# Design review of a minibinder against methylmalonyl-CoA epimerase

A lysine on one strand of the target, methylmalonyl-CoA epimerase from Oceanobacillus, stood out at this site: the starting binder held it through both backbone hydrogen bonds and a salt bridge.

Target sequence: MDFCARTKATADDRTMSLPPKISHIAIAVRDLDRALPFYTEVLGLQVVSKEELLSEGVRIVHLKAENILIELLEPSHTNSPVHSYLNKYGEGLHHIAFETNDIEKVFMDLKAKDLPIVNEGVKKGARNSEILFIHPSATNGTLVEFCEYKGRREQ

Starting binder, 66 residues: GYEEIFKKMSKEELDALATKLVKFLSKSDDAEENYEAYTVLNAIADYHDENYGPDDDWWMYFIVFV

The predicted pose of the binder on its target:
Amino acid sequence: MDFCARTKATADDRTMSLPPKISHIAIAVRDLDRALPFYTEVLGLQVVSKEELLSEGVRIVHLKAENILIELLEPSHTNSPVHSYLNKYGEGLHHIAFETNDIEKVFMDLKAKDLPIVNEGVKKGARNSEILFIHPSATNGTLVEFCEYKGRREQ
Amino acid sequence: GYEEIFKKMSKEELDALATKLVKFLSKSDDAEENYEAYTVLNAIADYHDENYGPDDDWWMYFIVFV
Repeated sequence: MDFCARTKATADDRTMSLPPKISHIAIAVRDLDRALPFYTEVLGLQVVSKEELLSEGVRIVHLKAENILIELLEPSHTNSPVHSYLNKYGEGLHHIAFETNDIEKVFMDLKAKDLPIVNEGVKKGARNSEILFIHPSATNGTLVEFCEYKGRREQ
Repeated sequence: GYEEIFKKMSKEELDALATKLVKFLSKSDDAEENYEAYTVLNAIADYHDENYGPDDDWWMYFIVFV
């Protein structure tokens, strides 16, 4: 019996369903300049990126909290979904994201389980990521994202 | 504008339109087209609030693909 070969194949298969880890917690804010001091001065967190996604109508700041990011989202215009969120619910938690090393596999695994996916396919996100959202009916009403960071480019 | 169009639609038709717009936004990186899609979504959300009242299932209007 070849238990060694099976163990090797299983140990090498990074596309196997490893538990994802938390990537970030996203928080909707009305004004980044007013929101940032709590995180940078009171909590002492480091800003690791700032960007604007014109296609999504948001300005984004990421702060490092050890092994996860805090993602602050400010609407860049009144058509932004974050602006609509703020009007209805005020400032606060918007979504939680789980990091995977293989988002295409996550997409296929979710489809194979008949879990509802908001996305029709993976989409480009912040910080050179690929993302998808699962429909909140599968998560008791929480907006949950899966993301894969494409990270550093090789030379 | 949009209110006159939405008056001719059922709630189910509006919900289906909103879902279609979210699926479009899940694929598109075009800032101008996405701005227009978000404009229509916001109009649907406003119309829904005015004509059907609060709805706990409004998540589709608040997804941002980041």

That lysine, target K123, met the end of binder helix 2 and the following loop. Helix 3 lay against target S55, E56 and N79, while helix 4 and the tail covered a largely hydrophobic surface including target Y89, V118, F133 and L143. All structures and outcomes here were computed predictions, and none was measured in a laboratory. Each mutant was built on and compared with the template, the best design up to that point.

1. D29Q changed a loop aspartate that formed a salt bridge with target K123. Computed binding stayed about level, and the template was kept. The glutamine rested against target K123 and hydrogen-bonded to the K124 backbone, which may have offset the lost charge pair.

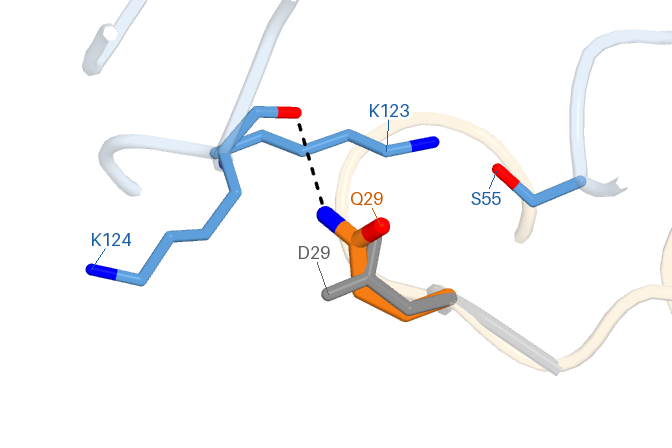
D29Q is shown with the old side chain in gray, the new one in orange, and target S55, K123 and K124 in blue. Only one of the repeated predictions is pictured each time, with dashes for its possible hydrogen bonds; the text follows the consensus of the predictions, so the two can differ.

2. W59L replaced a helix 4 tryptophan lying against target V118, H135, P136 and L143. The modelled interface improved greatly, and this mutant became the template. The leucine sat among target Y89, P136, G141 and L143, while binder D57 reached target H135 and binder W58 hydrogen-bonded to target Y89. Leucine probably fitted this hydrophobic patch better and let its neighbors settle.

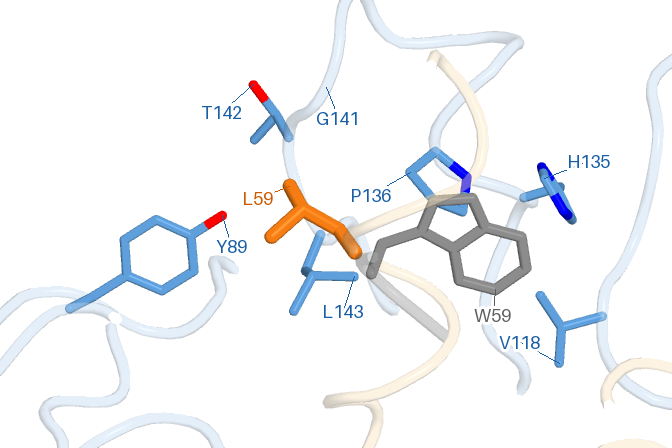
W59L is shown with target Y89, V118, H135, P136, G141 and L143.

3. T39A+D57N+V64A altered a helix 3 threonine hydrogen-bonded to target N79, a loop aspartate against target H135, and a tail valine against target E56, V58, P81 and V82. The combination was computed to be favorable and was carried forward. N57 kept its contact and both alanines touched the target only lightly, but binder V66 gained contact with target L73 and a backbone hydrogen bond to A126. A smaller residue 64 may have let the tail seat better, though no mutation was tested alone.

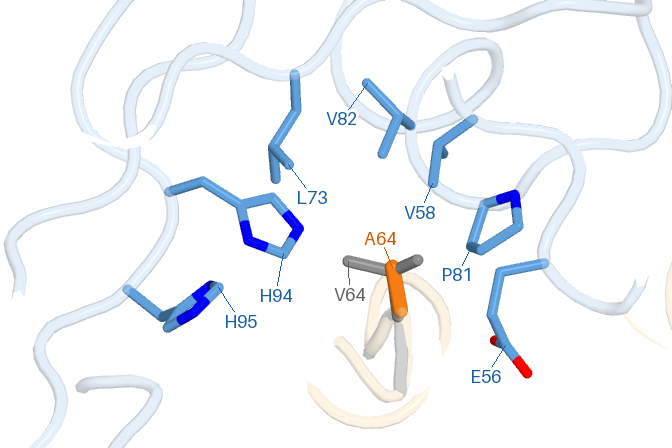
V64A is shown with target E56, V58, L73, P81 and V82.

4. D46M+F65I replaced a helix 3 aspartate paired with target K88 and a tail phenylalanine contacting target E56, V118, N119, K123, I131 and F133. Computed binding went down sharply. The binder shifted, M46 found no lasting partner, I65 met only target V118, F133 and L143, and binder K27 parted from target E120. Losing the ring, the charge or both could have been responsible.

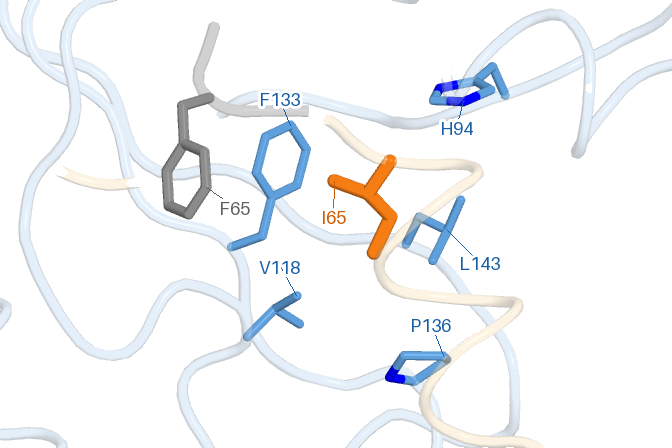
F65I is shown near target V118, F133 and L143, with the old binder laid onto the new pose.

5. L25S+K27H+L59W changed two helix 2 residues, one backbone-bonded to target K123 and one salt-bridged to target E120, along with the leucine beside target Y89 and L143. The mutant was far inferior by the score. S25 kept the backbone bond, H27 offered a hydrogen bond in place of the salt bridge, and W59 returned to target V118 and H135. Given mutant 2, the tryptophan likely contributed to the loss.

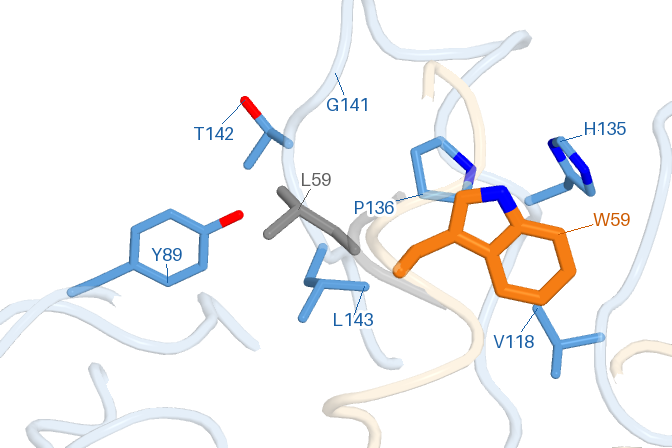
L59W is shown with target Y89, V118, H135, P136 and L143.

6. A39M+D49P altered two helix 3 residues, an alanine that grazed target N79 and an aspartate paired with target K88. The modelled interface deteriorated greatly. M39 leaned on target N79, but binder positions 46 and 49 both lost their salt bridges to target K88. Proline lacks the amide hydrogen that a helix uses and may have distorted this one, although its effect was not isolated.

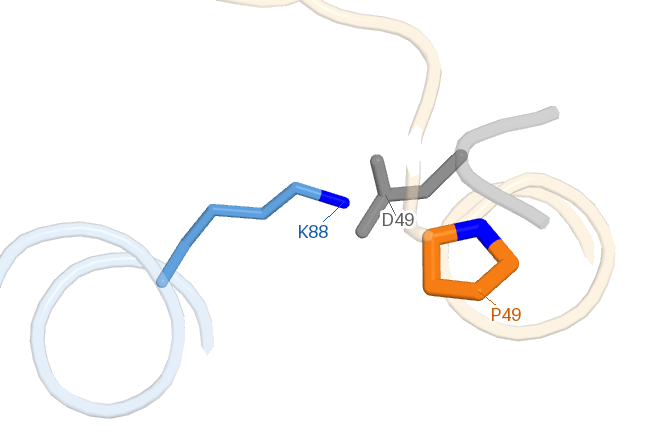
D49P is shown with target K88.

7. L59F+F62G+F65A changed the leucine beside target L143, a helix 4 phenylalanine against target S84, Y85, K88 and Y89, and the tail ring against target I131 and F133. These mutations were expected to reduce affinity severely. The binder moved, G62 held no stable contact, and F59 and A65 only brushed the target. Removing two rings probably stripped away much of the buried hydrophobic surface.

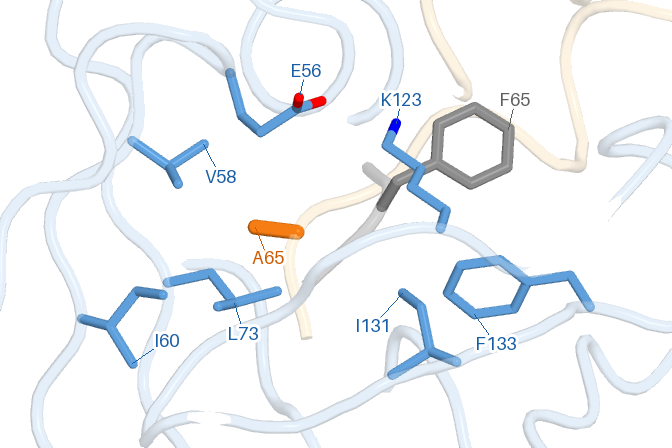
F65A is shown with target E56, K123, I131 and F133.

8. A45I enlarged a helix 3 alanine that had no persistent contact with the target. Computed binding went down. The isoleucine made no such contact either, but the interface rearranged: binder D46 lost its salt bridge to target K88 and binder W58 its hydrogen bond to target Y89, while binder L59 and M60 gained contacts. The cost was presumably indirect, perhaps from a branched side chain disturbing the binder's own packing.

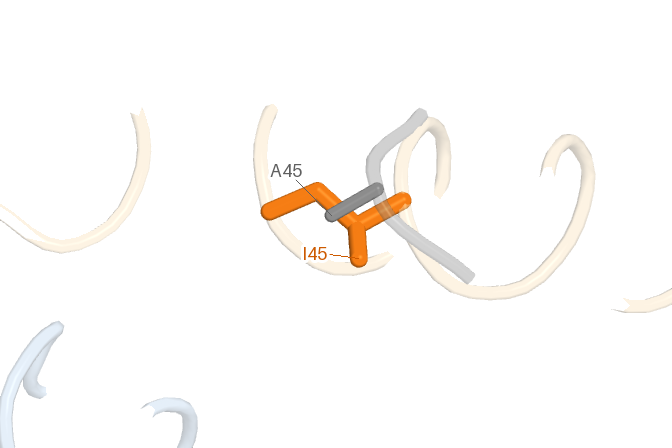
A45I is shown with no target residue close enough to be drawn.

9. W58Y+M60Y changed two helix 4 residues, a tryptophan that lay on target K88 and hydrogen-bonded to Y89, and a methionine that skimmed target H135 and P136. The mutant was superior by the score and became the template. Y58 made only light contact, whereas Y60 covered target V118, H135 and P136, and binder N57 hydrogen-bonded to the target S137 backbone. The ring at 60 plausibly filled surface once occupied by binder W59, though the gain belonged to the pair.

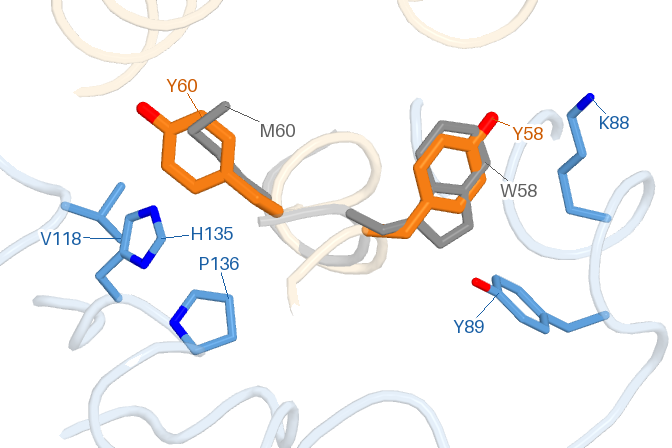
W58Y and M60Y are shown with target K88, Y89, V118, H135 and P136.

10. A39Q+A64R lengthened two alanines in light contact, the first with target N79 and the second with target E56, P81, V82, H94 and F133. The pair was computed to be strongly unfavorable. Q39 rested on target N79 and R64 made only glancing contacts, while the binder shifted and lost its K27 salt bridge and S28 backbone bond. Arginine may have been too large for the space around the tail.

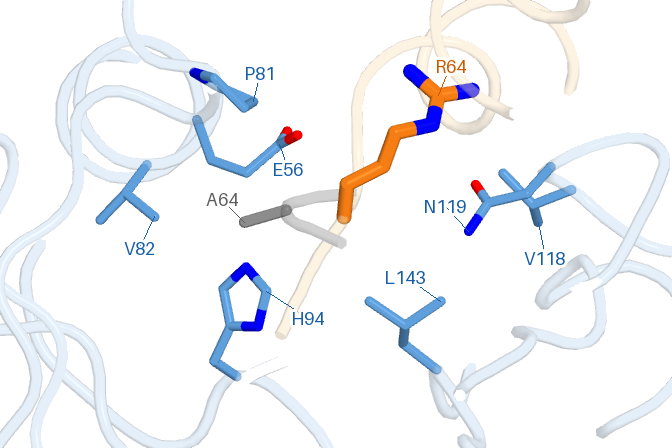
A64R is shown with target E56, P81, V82, H94, V118 and N119.

11. S28D+A31I+Y58D replaced a loop serine backbone-bonded to target K123, a helix 3 alanine on target L54, and the tyrosine grazing target K88 and Y89. The modelled interface deteriorated markedly. D28 lost hold of the target, I31 moved to target S55, E56 and H77, and D58 paired with target K88 as binder D46 let go of it. Disturbance of the loop was one possible cause.

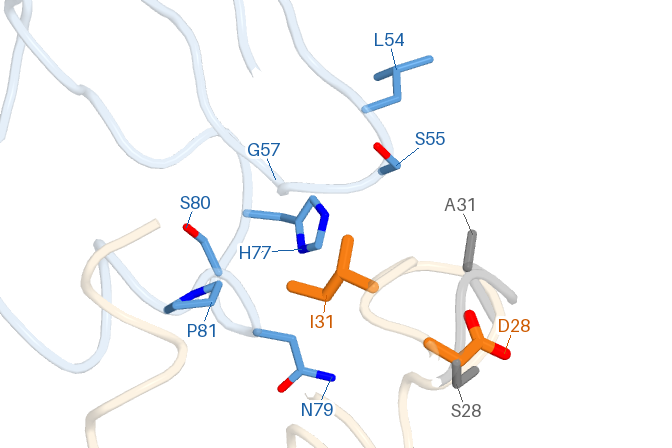
A31I and S28D are shown near target L54, S55, H77 and N79, with the old binder laid onto the new pose.

12. A31Y put a ring in place of the alanine touching target L54. Computed binding was essentially unchanged, and the mutation was not kept. The tyrosine met the same leucine, suggesting room for bulk here but little to gain from it.

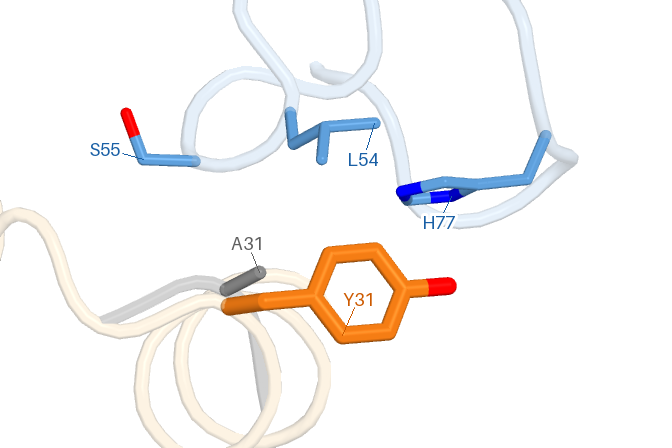
A31Y is shown with target L54, S55 and H77.

13. D49Y replaced one of the helix 3 aspartates salt-bridged to target K88. The mutant was about equal by the score, so the template stood. The tyrosine lay along that lysine, as did binder Y58, and this packing may have compensated for the charge.

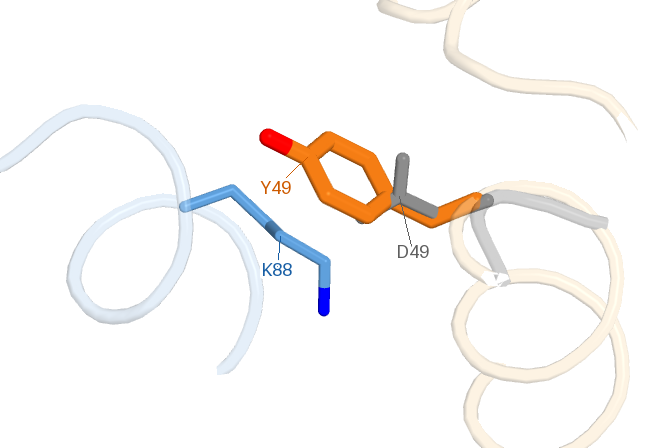
D49Y is shown with target K88.

14. S28F changed only the loop serine whose backbone bonded to target K123. Computed binding went down steeply. The phenylalanine found no stable partner, binder D29 lost its salt bridge, and binder Y35 and F65 lost packing on target N79 and N119, respectively. Since aspartate at 28 had also lost the backbone bond, serine probably supported a loop shape that neither replacement preserved.

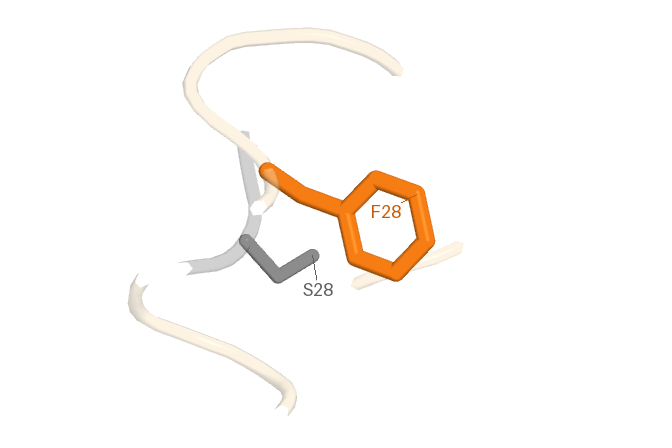
S28F is shown with no target residue close enough to be drawn.

15. L59V+F65L trimmed the leucine then lying against target Y85, Y89 and L143, and the tail phenylalanine beside target V118, I131 and F133. The result was computed to be highly unfavorable. V59 reached only target K88, L65 made faint contacts, and binder K27 and D29 lost their salt bridges. Hydrophobic character alone was apparently insufficient at one or both positions.

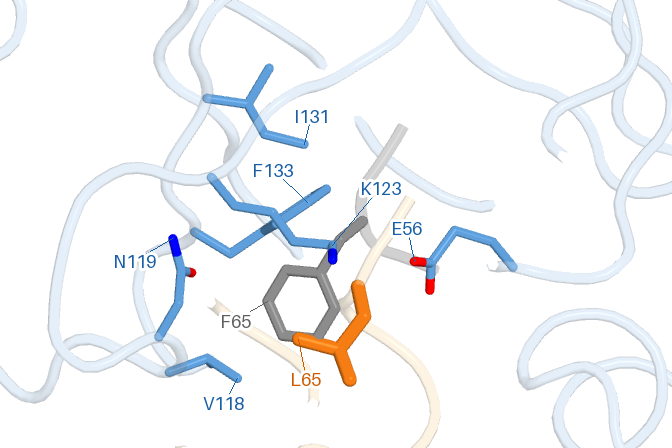
F65L is shown with target E56, V118, N119, K123, I131 and F133.

16. Y35F+Y38A+L59Y altered that same leucine and two helix 3 tyrosines: Y35 lay on target H77 and N79, while Y38 lay on target N79 and P81 and hydrogen-bonded to E56. The mutant was far inferior by the score. The binder could not be placed reliably, so no contacts were available to explain the loss.

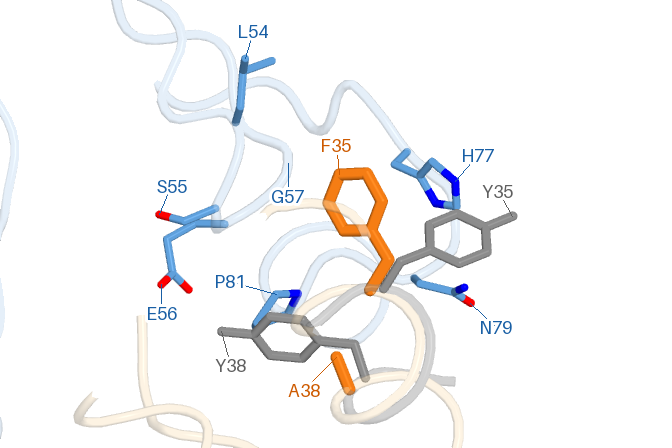
Y35F and Y38A are shown with target E56, H77, N79 and P81.

The best design was mutant 9, which carried T39A+D57N+W58Y+W59L+M60Y+V64A. Together these mutations were expected to enhance affinity greatly over the start.

Final binder: GYEEIFKKMSKEELDALATKLVKFLSKSDDAEENYEAYAVLNAIADYHDENYGPDDNYLYYFIAFV

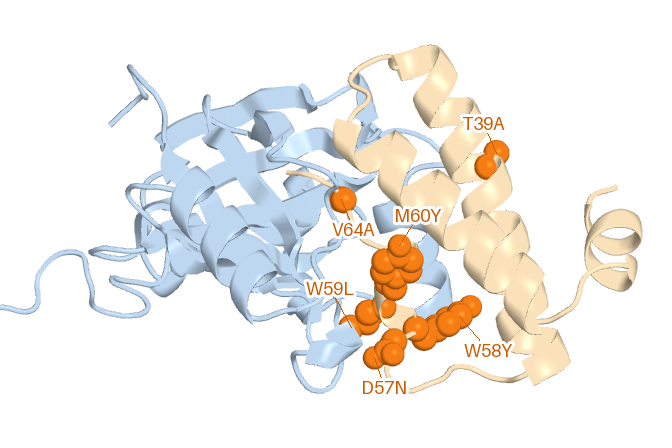
The final complex is shown with the target in pale blue, the binder in pale orange, and side chains that differ from the start as orange spheres.

The predictions favored a closely fitted hydrophobic core, with binder L59 against target Y85, Y89 and L143, supported by I63, V66 and aromatic rings at 60, 62 and 65. Leucine at 59 was the only gain traced to a single mutation; the case for those rings, and for a small residue at 64, rested on combined mutations. Around this core, the favored design kept binder S28 at target K123, binder K27 paired with target E120, binder D46 paired with target K88, and tyrosines 35 and 38 around target N79. Binder positions 29, 31 and 49 each tolerated a substitution without benefit. The predictions argued against tryptophan at 59, a bulky ring at 28 and isoleucine at 45 and, less certainly, against shrinking 62 or 65, arginine at 64 and proline in helix 3.